# A Three-Helix Minibinder on a Sporulation and Cell Division Repeat Protein

The target is the sporulation and cell division repeat protein from Enterobacterales.

Target sequence: MEPPKPKVEAPPAPKPEPKPVVEEKAAPTGKAYVVQLGALKNADKVNEIVGKLRGAGYRVYTSPSTPVQGKITRILVGPDASKDKLKGSLGELKQLSGLSGVVMGYTPN

The starting design, an 83-residue minibinder, served as the first parent.

Starting binder sequence: SAILLRGARTYFRAQDYMVEALQGDPSPAYKRRNVRNAVRDLRIVIRYLKSQLHNLDDDDRDVAQDPIRKFERELRGAEALLQ

The two are predicted to dock like this:
Amino acid sequence: MEPPKPKVEAPPAPKPEPKPVVEEKAAPTGKAYVVQLGALKNADKVNEIVGKLRGAGYRVYTSPSTPVQGKITRILVGPDASKDKLKGSLGELKQLSGLSGVVMGYTPN
Amino acid sequence: SAILLRGARTYFRAQDYMVEALQGDPSPAYKRRNVRNAVRDLRIVIRYLKSQLHNLDDDDRDVAQDPIRKFERELRGAEALLQ
Repeated sequence: MEPPKPKVEAPPAPKPEPKPVVEEKAAPTGKAYVVQLGALKNADKVNEIVGKLRGAGYRVYTSPSTPVQGKITRILVGPDASKDKLKGSLGELKQLSGLSGVVMGYTPN
Repeated sequence: SAILLRGARTYFRAQDYMVEALQGDPSPAYKRRNVRNAVRDLRIVIRYLKSQLHNLDDDDRDVAQDPIRKFERELRGAEALLQ
């Protein structure tokens, strides 16, 4: 029974760690890059896209970190030291999000 | 690099204007004003990045090429909205 298994969805974790996902401080050594994926005013759509991308294994963050309906929220993927890895991801990112991103420099400090 | 960071900030401003034009107040005057501002900032960032390519190292110069092409496409699209 139940062949399809949604690959995400943290169920009843008794331990109260509400600020988990983004985990550790990024790796601040050397040059890093990000994909600027897009910007939207629709907070529900932002959350949907972020969920899809994280479910596919991408490190995703938004600016601001909490989307607010009617305010611009920017979606970014990374950071990653490999510009070529991020460039190679652009096709899948577009397929999952509908957004055409571009690799940009990221300043860790 | 400082060059890529400044380019990104200028582009984000243009992107914000386009988001306001396409997803904000439906007033035609508001839309046109935001599109004009986006066009100005797109021209600024494209010119800036092209003028600074020789000051970037090989990795950053390589990274800058795709954004420049994307920004040029976005500029043409924004200009078409002002017709």

The structures and the binding effects described here were all computed, not measured, and any of them could be wrong.

## Helix 2, at position 38

The first variant carried p.Ala38Gly, in the binder's second helix. With this change in the binder, its complex with the target was predicted to form more readily. The contacts did not explain the gain: neither Ala38 nor Gly38 had a steady contact with the target. The result was also not one to expect from general chemistry, since glycine usually makes a helix more flexible. Any benefit was presumably indirect, and its origin stayed open. The change was kept, and the variant became the new parent.

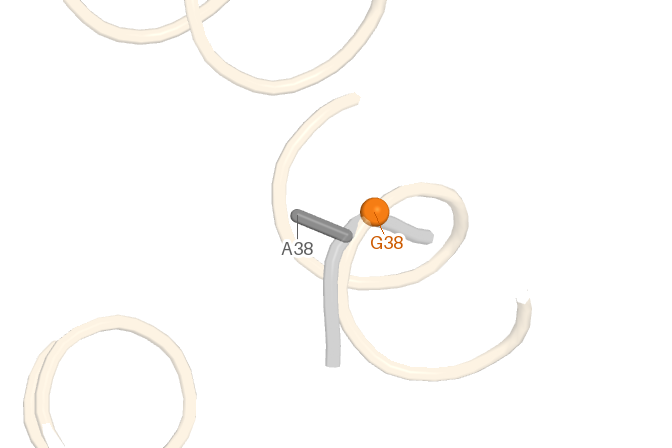
Close-up of p.Ala38Gly, with the old side chain in gray and the new one in orange; target residues are blue in such views, but none lies close enough to be drawn here. These views use one predicted model apiece and draw its polar contacts as dashes; the text follows the consensus of the predictions, so the two can differ.

## Helix 1, from its first turn to Lys41

The next variant, p.Leu5Glu, altered the first turn of the binder's helix 1. It would seem from the prediction that this change left affinity for the target about where it was. In the parent, Leu5 only grazed the target's Thr107, in a loop near the end of the chain. Glu5 rested against Thr107 more fully, yet nothing was gained. A likely reading is that this edge of the interface contributed little, whether the side chain was greasy or charged. The parent stayed as it was.

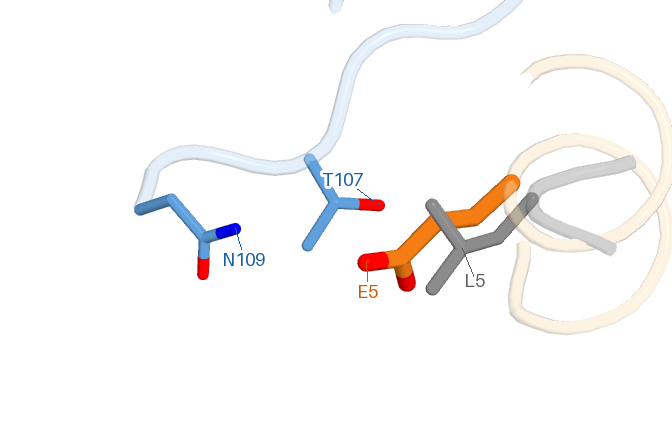
Close-up of p.Leu5Glu, with the target's Thr107 and Asn109.

Further along the same helix, p.Glu20Ser replaced an acidic side chain with a small, neutral one. When introduced into this binder, the change was predicted to impair binding to the target severely. Glu20 had formed a salt bridge with the target's Lys41 and had packed against Ile72, both in loops. Ser20 made only slight contact with either. Serine has no charge to offer a lysine, so the lost salt bridge probably accounted for much of the damage. The change was dropped.

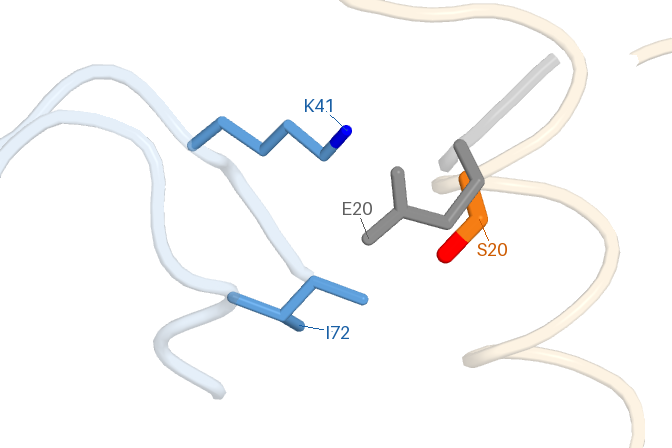
Close-up of p.Glu20Ser, with the target's Lys41 and Ile72.

## Helix 3 beside Lys83 and Lys87

In the binder's third helix, p.Asp62Lys reversed a charge. Variant p.Asp62Lys, scored against the target: a predicted loss in affinity, plain but not among the largest. Asp62 had lain against the target's Lys83 and formed salt bridges with both Lys83 and Lys87, which sit on a target helix. Lys62 kept no steady contact with the target. The likely reason is simple electrostatics: a third positive charge is repelled by two lysines, where a negative one is attracted. The parent was retained.

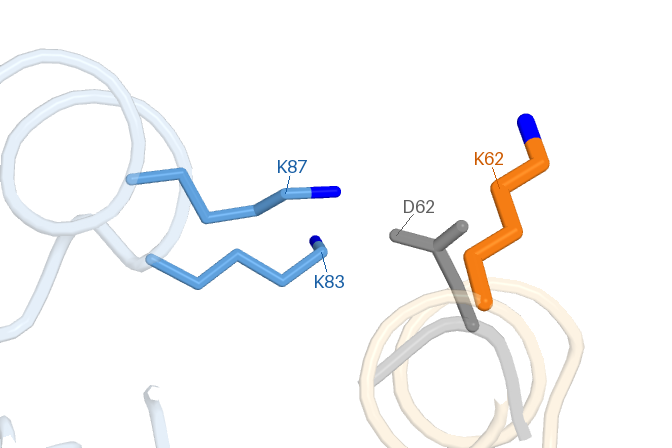
Close-up of p.Asp62Lys, with the target's Lys83 and Lys87.

## The middle of helix 1, facing Gln36, Ala39 and Lys41

The variant p.Gln15Leu exchanged a polar side chain for a greasy one of similar size. Introduced into the binder, the change gave a predicted affinity that was badly compromised. Gln15 had hydrogen-bonded to the target's Gln36 and Arg74, on neighboring strands, and had packed on Ala39. For the variant, no reliable placement on the target emerged, so its new contacts could not be read. Leucine cannot form side-chain hydrogen bonds, which probably left the two polar partners unsatisfied. The change was not carried forward.

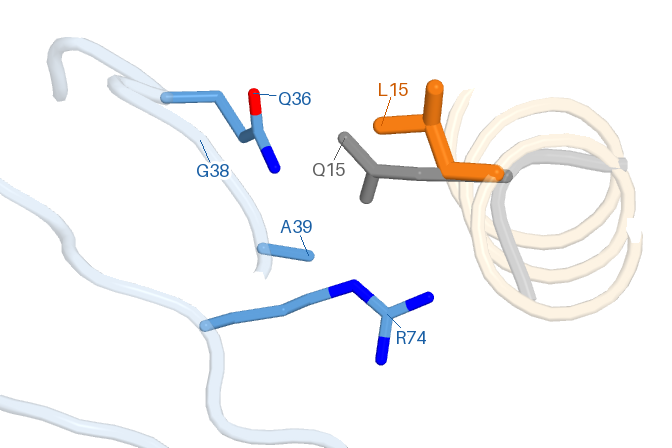
Close-up of p.Gln15Leu, with the variant laid onto the earlier design's pose beside the target's Gln36, Gly38, Ala39 and Arg74.

The next variant returned to position 20 with p.Glu20Asp, which shortened the side chain but kept its negative charge. For binding to the target, this change was predicted to be inconsequential. Asp20 held the salt bridge with the target's Lys41, although it gave up the packing on Ile72. Set beside the serine variant, this suggests that the acid mattered more here than the extra length or the contact with Ile72. With no gain to keep, the parent still had Glu20.

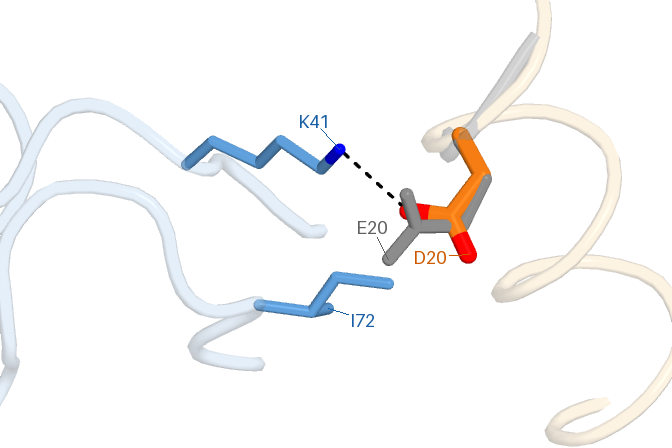
Close-up of p.Glu20Asp, with the target's Lys41 and Ile72.

One position earlier, p.Val19Ile added a single carbon to a greasy side chain. With this change in the binder, its complex with the target was predicted to form far less readily. Val19 had packed on the target's Ala39, Lys41 and Ile72; Ile19 kept Lys41 and Ile72 but lost Ala39. Nearby, the binder's Gln23 lost its hydrogen bonds to the backbone of Ala39 and Lys41, and Glu20 lost its packing on Ile72. The added bulk probably fitted poorly in a close-packed spot and disturbed its neighbors. The parent kept Val19.

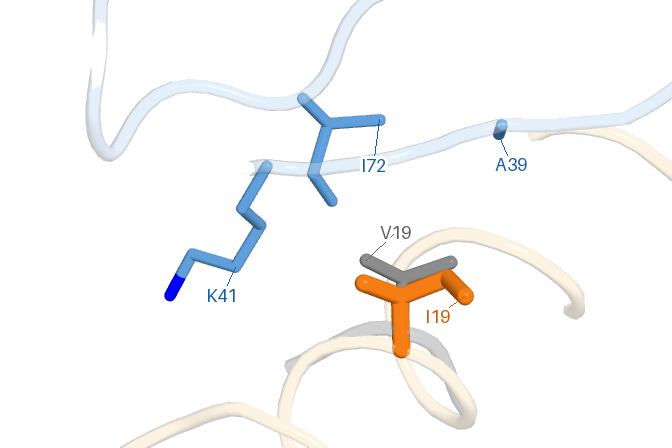
Close-up of p.Val19Ile, with the target's Ala39, Lys41 and Ile72.

At position 15 again, p.Gln15Asn kept the amide group on a shorter side chain. It would seem from the prediction that this change left affinity for the target much lower. Asn15 still hydrogen-bonded to the target's Gln36, but the hydrogen bond to Arg74 and the packing on Ala39 were gone. Elsewhere, the binder's Val63 no longer packed on Met104. The right chemical group was evidently not enough; the shorter side chain probably could not serve both partners. This change, too, was set aside.

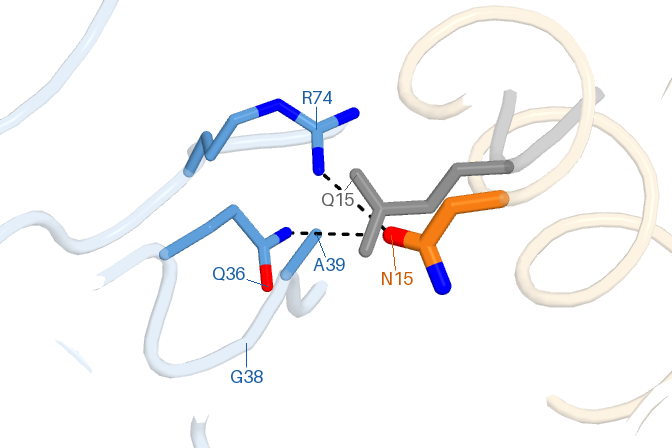
Close-up of p.Gln15Asn, with the target's Gln36, Gly38, Ala39 and Arg74.

## Acidic residues facing Lys31 and Arg74

Near the start of helix 3, p.Asp60Val replaced an acid with a greasy residue. When introduced into this binder, the change was predicted to impair binding to the target by a wide margin. Asp60 had packed against the target's Lys31 and formed a salt bridge with it. Val60 made only faint contact with Tyr33 and Lys83, and the binder's Asp57 lost its own salt bridge with Lys31. An uncharged side chain cannot pair with a lysine, so the loss of charge pairing around Lys31 was the likely cause. The parent was unchanged.

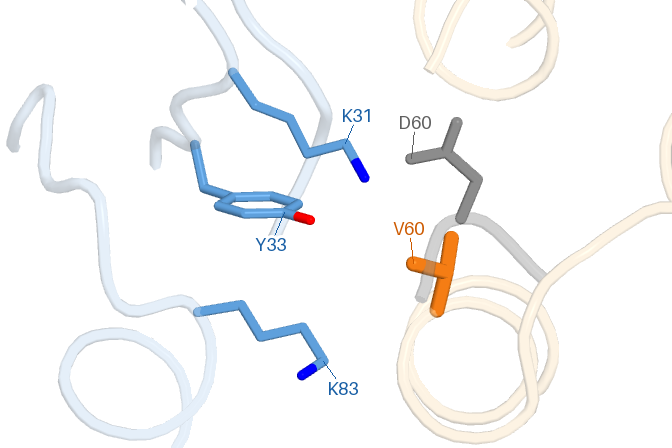
Close-up of p.Asp60Val, with the target's Lys31, Tyr33 and Lys83.

On helix 1, p.Asp16Glu lengthened an acidic side chain without altering its charge. Variant p.Asp16Glu, scored against the target: a predicted loss in affinity, of plain size. Both Asp16 and Glu16 packed on the target's Ile72 and formed a salt bridge with Arg74, so the listed contacts did not explain the result. The longer side chain may have fitted less comfortably, but that is only a guess. Asp16 remained in the parent.

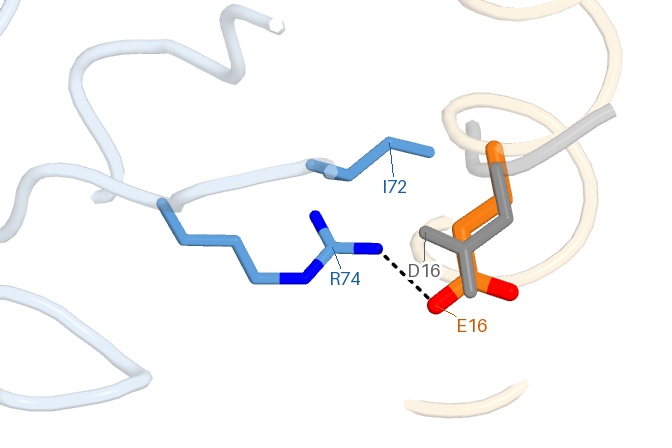
Close-up of p.Asp16Glu, with the target's Ile72 and Arg74.

## The far part of helix 3, beside Val102

Toward the end of helix 3's contact surface, p.Lys70Tyr put an aromatic ring in place of a flexible, charged chain. Introduced into the binder, the change gave a predicted affinity that was plainly improved. Lys70 had packed only on the target's Val102. Tyr70 packed on Val102 and Gly101 and also hydrogen-bonded to the backbone of Ser100. A broad ring probably suited this uncharged patch better than a lysine, though this variant alone could not separate the ring's effect from that of the hydrogen bond. The change joined p.Ala38Gly in a new parent.

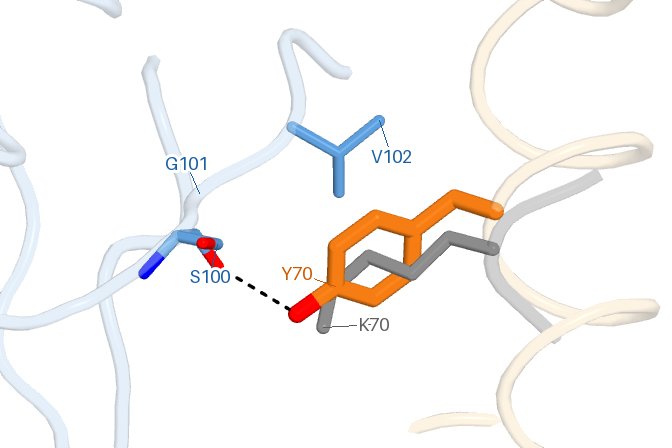
Close-up of p.Lys70Tyr, with the target's Ser100, Gly101 and Val102.

## Helix 1 against Ile72 and Arg74

The variant p.Val19Ser put a small, polar residue where Val19 met the target. For binding to the target, this change was predicted to be very harmful. The parent's Val19 packed on Ala39, Lys41 and Ile72, whereas the variant could not be placed on the target with any confidence. Serine offers less greasy surface than valine, which probably weakened the packing. Together with the isoleucine result, this points to a spot that wanted a greasy side chain of limited size. Val19 was retained.

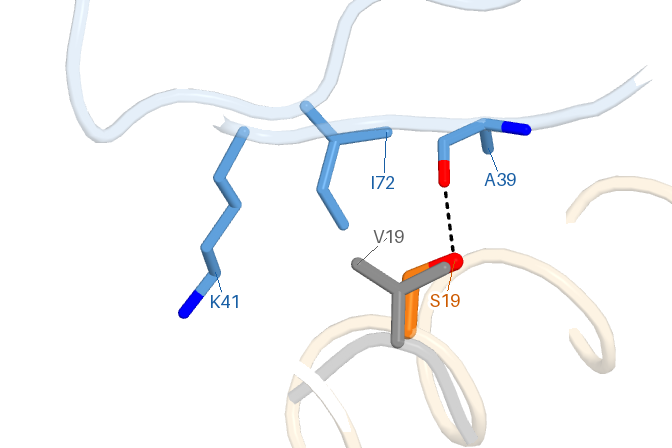
Close-up of p.Val19Ser, with the target's Ala39, Lys41 and Ile72.

The variant p.Asp16Met removed the negative charge at position 16. With this change in the binder, its complex with the target was predicted to form far less readily. Asp16 had packed on the target's Ile72 and paired with Arg74, while the variant gave no trustworthy pose from which to read contacts. Methionine could in principle pack on Ile72, but it has no charge for Arg74, and that is the likeliest reason for the loss. The parent stood.

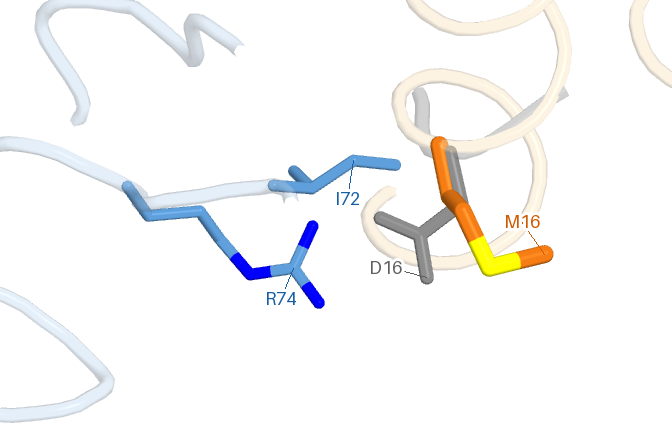
Close-up of p.Asp16Met, with the variant laid onto the earlier design's pose beside the target's Ile72 and Arg74.

## Helix 3 along Ser100 to Val103

The variant p.Tyr70Phe kept the ring at position 70 but removed its hydroxyl group. It would seem from the prediction that this change left affinity for the target about where it was. Phe70 lost the hydrogen bond to the backbone of Ser100, yet packed on Ser100 and Val102; the binder's Glu20 also gained packing on Lys41. The comparison suggests that the aromatic ring, more than the hydrogen bond, made position 70 favorable. Tyr70 stayed in the parent.

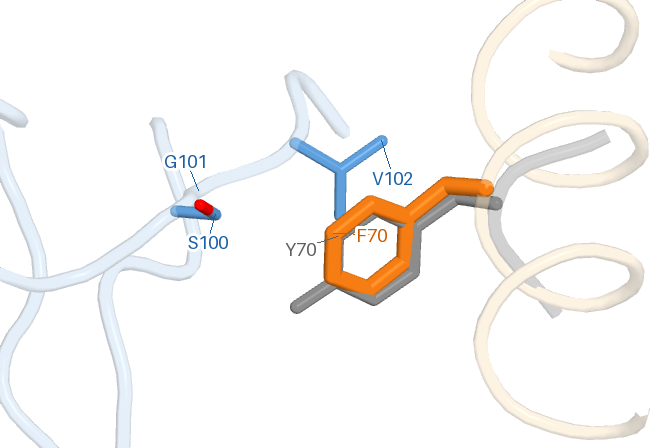
Close-up of p.Tyr70Phe, with the target's Ser100, Gly101 and Val102.

One turn earlier, p.Pro67Ser replaced a rigid, greasy residue with a small, polar one. When introduced into this binder, the change was predicted to improve binding to the target, by a plain margin. Pro67 had packed on the target's Val102; Ser67 gave that up and hydrogen-bonded to the backbone of Val103. Serine's hydroxyl can form such a bond and proline's side chain cannot, which may explain the gain. Small shifts elsewhere, including new packing of the binder's Leu4 on Gly105, may also have contributed. The change was added to the parent.

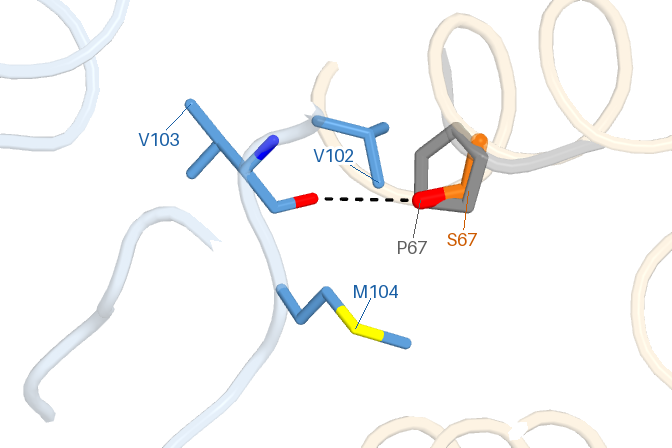
Close-up of p.Pro67Ser, with the target's Val102, Val103 and Met104.

## Helix 1, at its first turn and its center

The variant p.Leu5Val trimmed the greasy side chain at position 5. Variant p.Leu5Val, scored against the target: no real change in predicted affinity. In the current parent, Leu5 packed on the target's Tyr106 and Thr107, while Val5 scarcely reached them. As with the glutamate tried there earlier, the result suggests that contact at this edge counted for little. Leu5 was left in place.

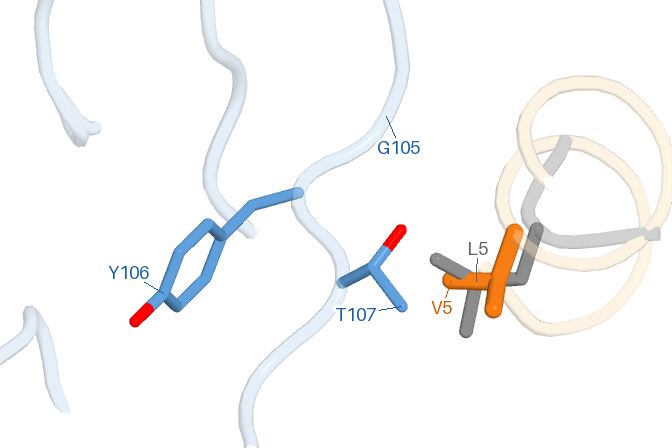
Close-up of p.Leu5Val, with the target's Gly105, Tyr106 and Thr107.

The variant p.Gln15Phe placed a large aromatic ring at position 15. Introduced into the binder, the change gave a predicted affinity that was severely compromised. Phe15 packed on the target's Gly38 and Ala39, and the binder's Ala8 gained packing on Met104, but both hydrogen bonds, to Gln36 and Arg74, disappeared. The added packing evidently did not repay the lost polar contacts. The parent kept Gln15.

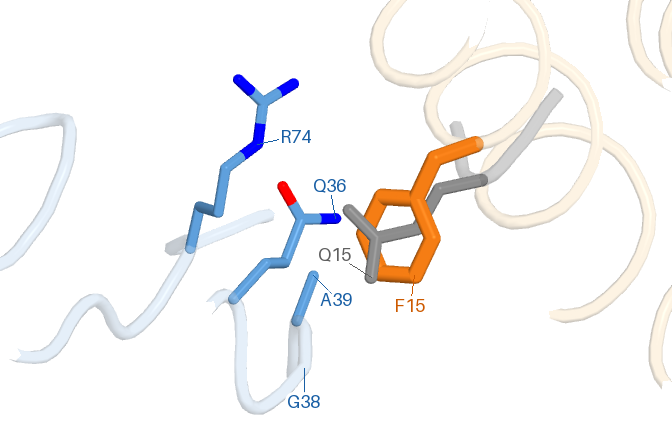
Close-up of p.Gln15Phe, with the target's Gln36, Gly38, Ala39 and Arg74.

## The best design

The best design was therefore the parent carrying p.Ala38Gly/p.Lys70Tyr/p.Pro67Ser, whose predicted binding was far better than that of the starting design.

Best binder sequence: SAILLRGARTYFRAQDYMVEALQGDPSPAYKRRNVRNGVRDLRIVIRYLKSQLHNLDDDDRDVAQDSIRYFERELRGAEALLQ

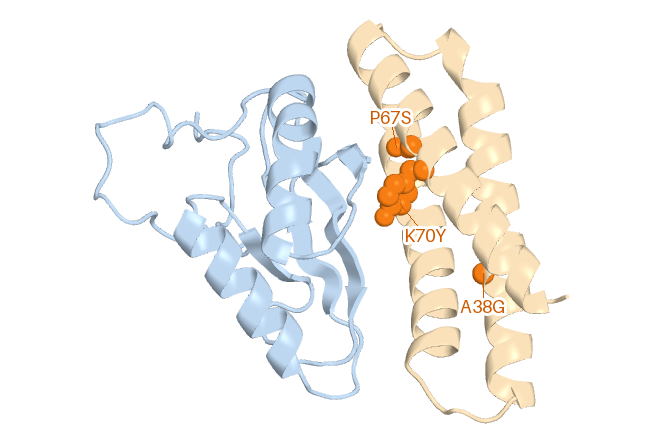
The whole complex of the best design, with the target in pale blue, the binder in pale orange and the side chains that differ from the start as orange spheres.

## What this target wants from a binder

The predictions favor a binder that answers the target's positive charges with acids. Asp60 faces Lys31, Asp62 faces Lys83 and Lys87, Glu20 faces Lys41, and Asp16 faces Arg74; losing the negative charge at any of them was predicted to hurt. Length was tolerated at position 20, where aspartate did as well as glutamate, but not at position 16, where glutamate did worse than aspartate for reasons the contacts do not show.

Between these charges, the predictions favor precise fit. Position 15 wants glutamine, long enough and polar enough to reach both Gln36 and Arg74; shorter or greasy replacements all failed badly in the models. Position 19 wants valine, since both a bulkier and a more polar residue were predicted to do much worse. Position 70 favors an aromatic ring over lysine beside Gly101 and Val102, with or without the hydroxyl group. Position 67 favors serine over proline, perhaps for its hydrogen bond to the backbone of Val103.

Position 5 appears permissive, and the benefit of glycine at position 38 remains unexplained. Tyr11, Phe12, Val63 and Phe71 also touch the target, but no change tested their importance. What to avoid, on these predictions, is a greasy residue opposite a lysine or arginine, a positive charge beside Lys83 and Lys87, and extra bulk at position 19.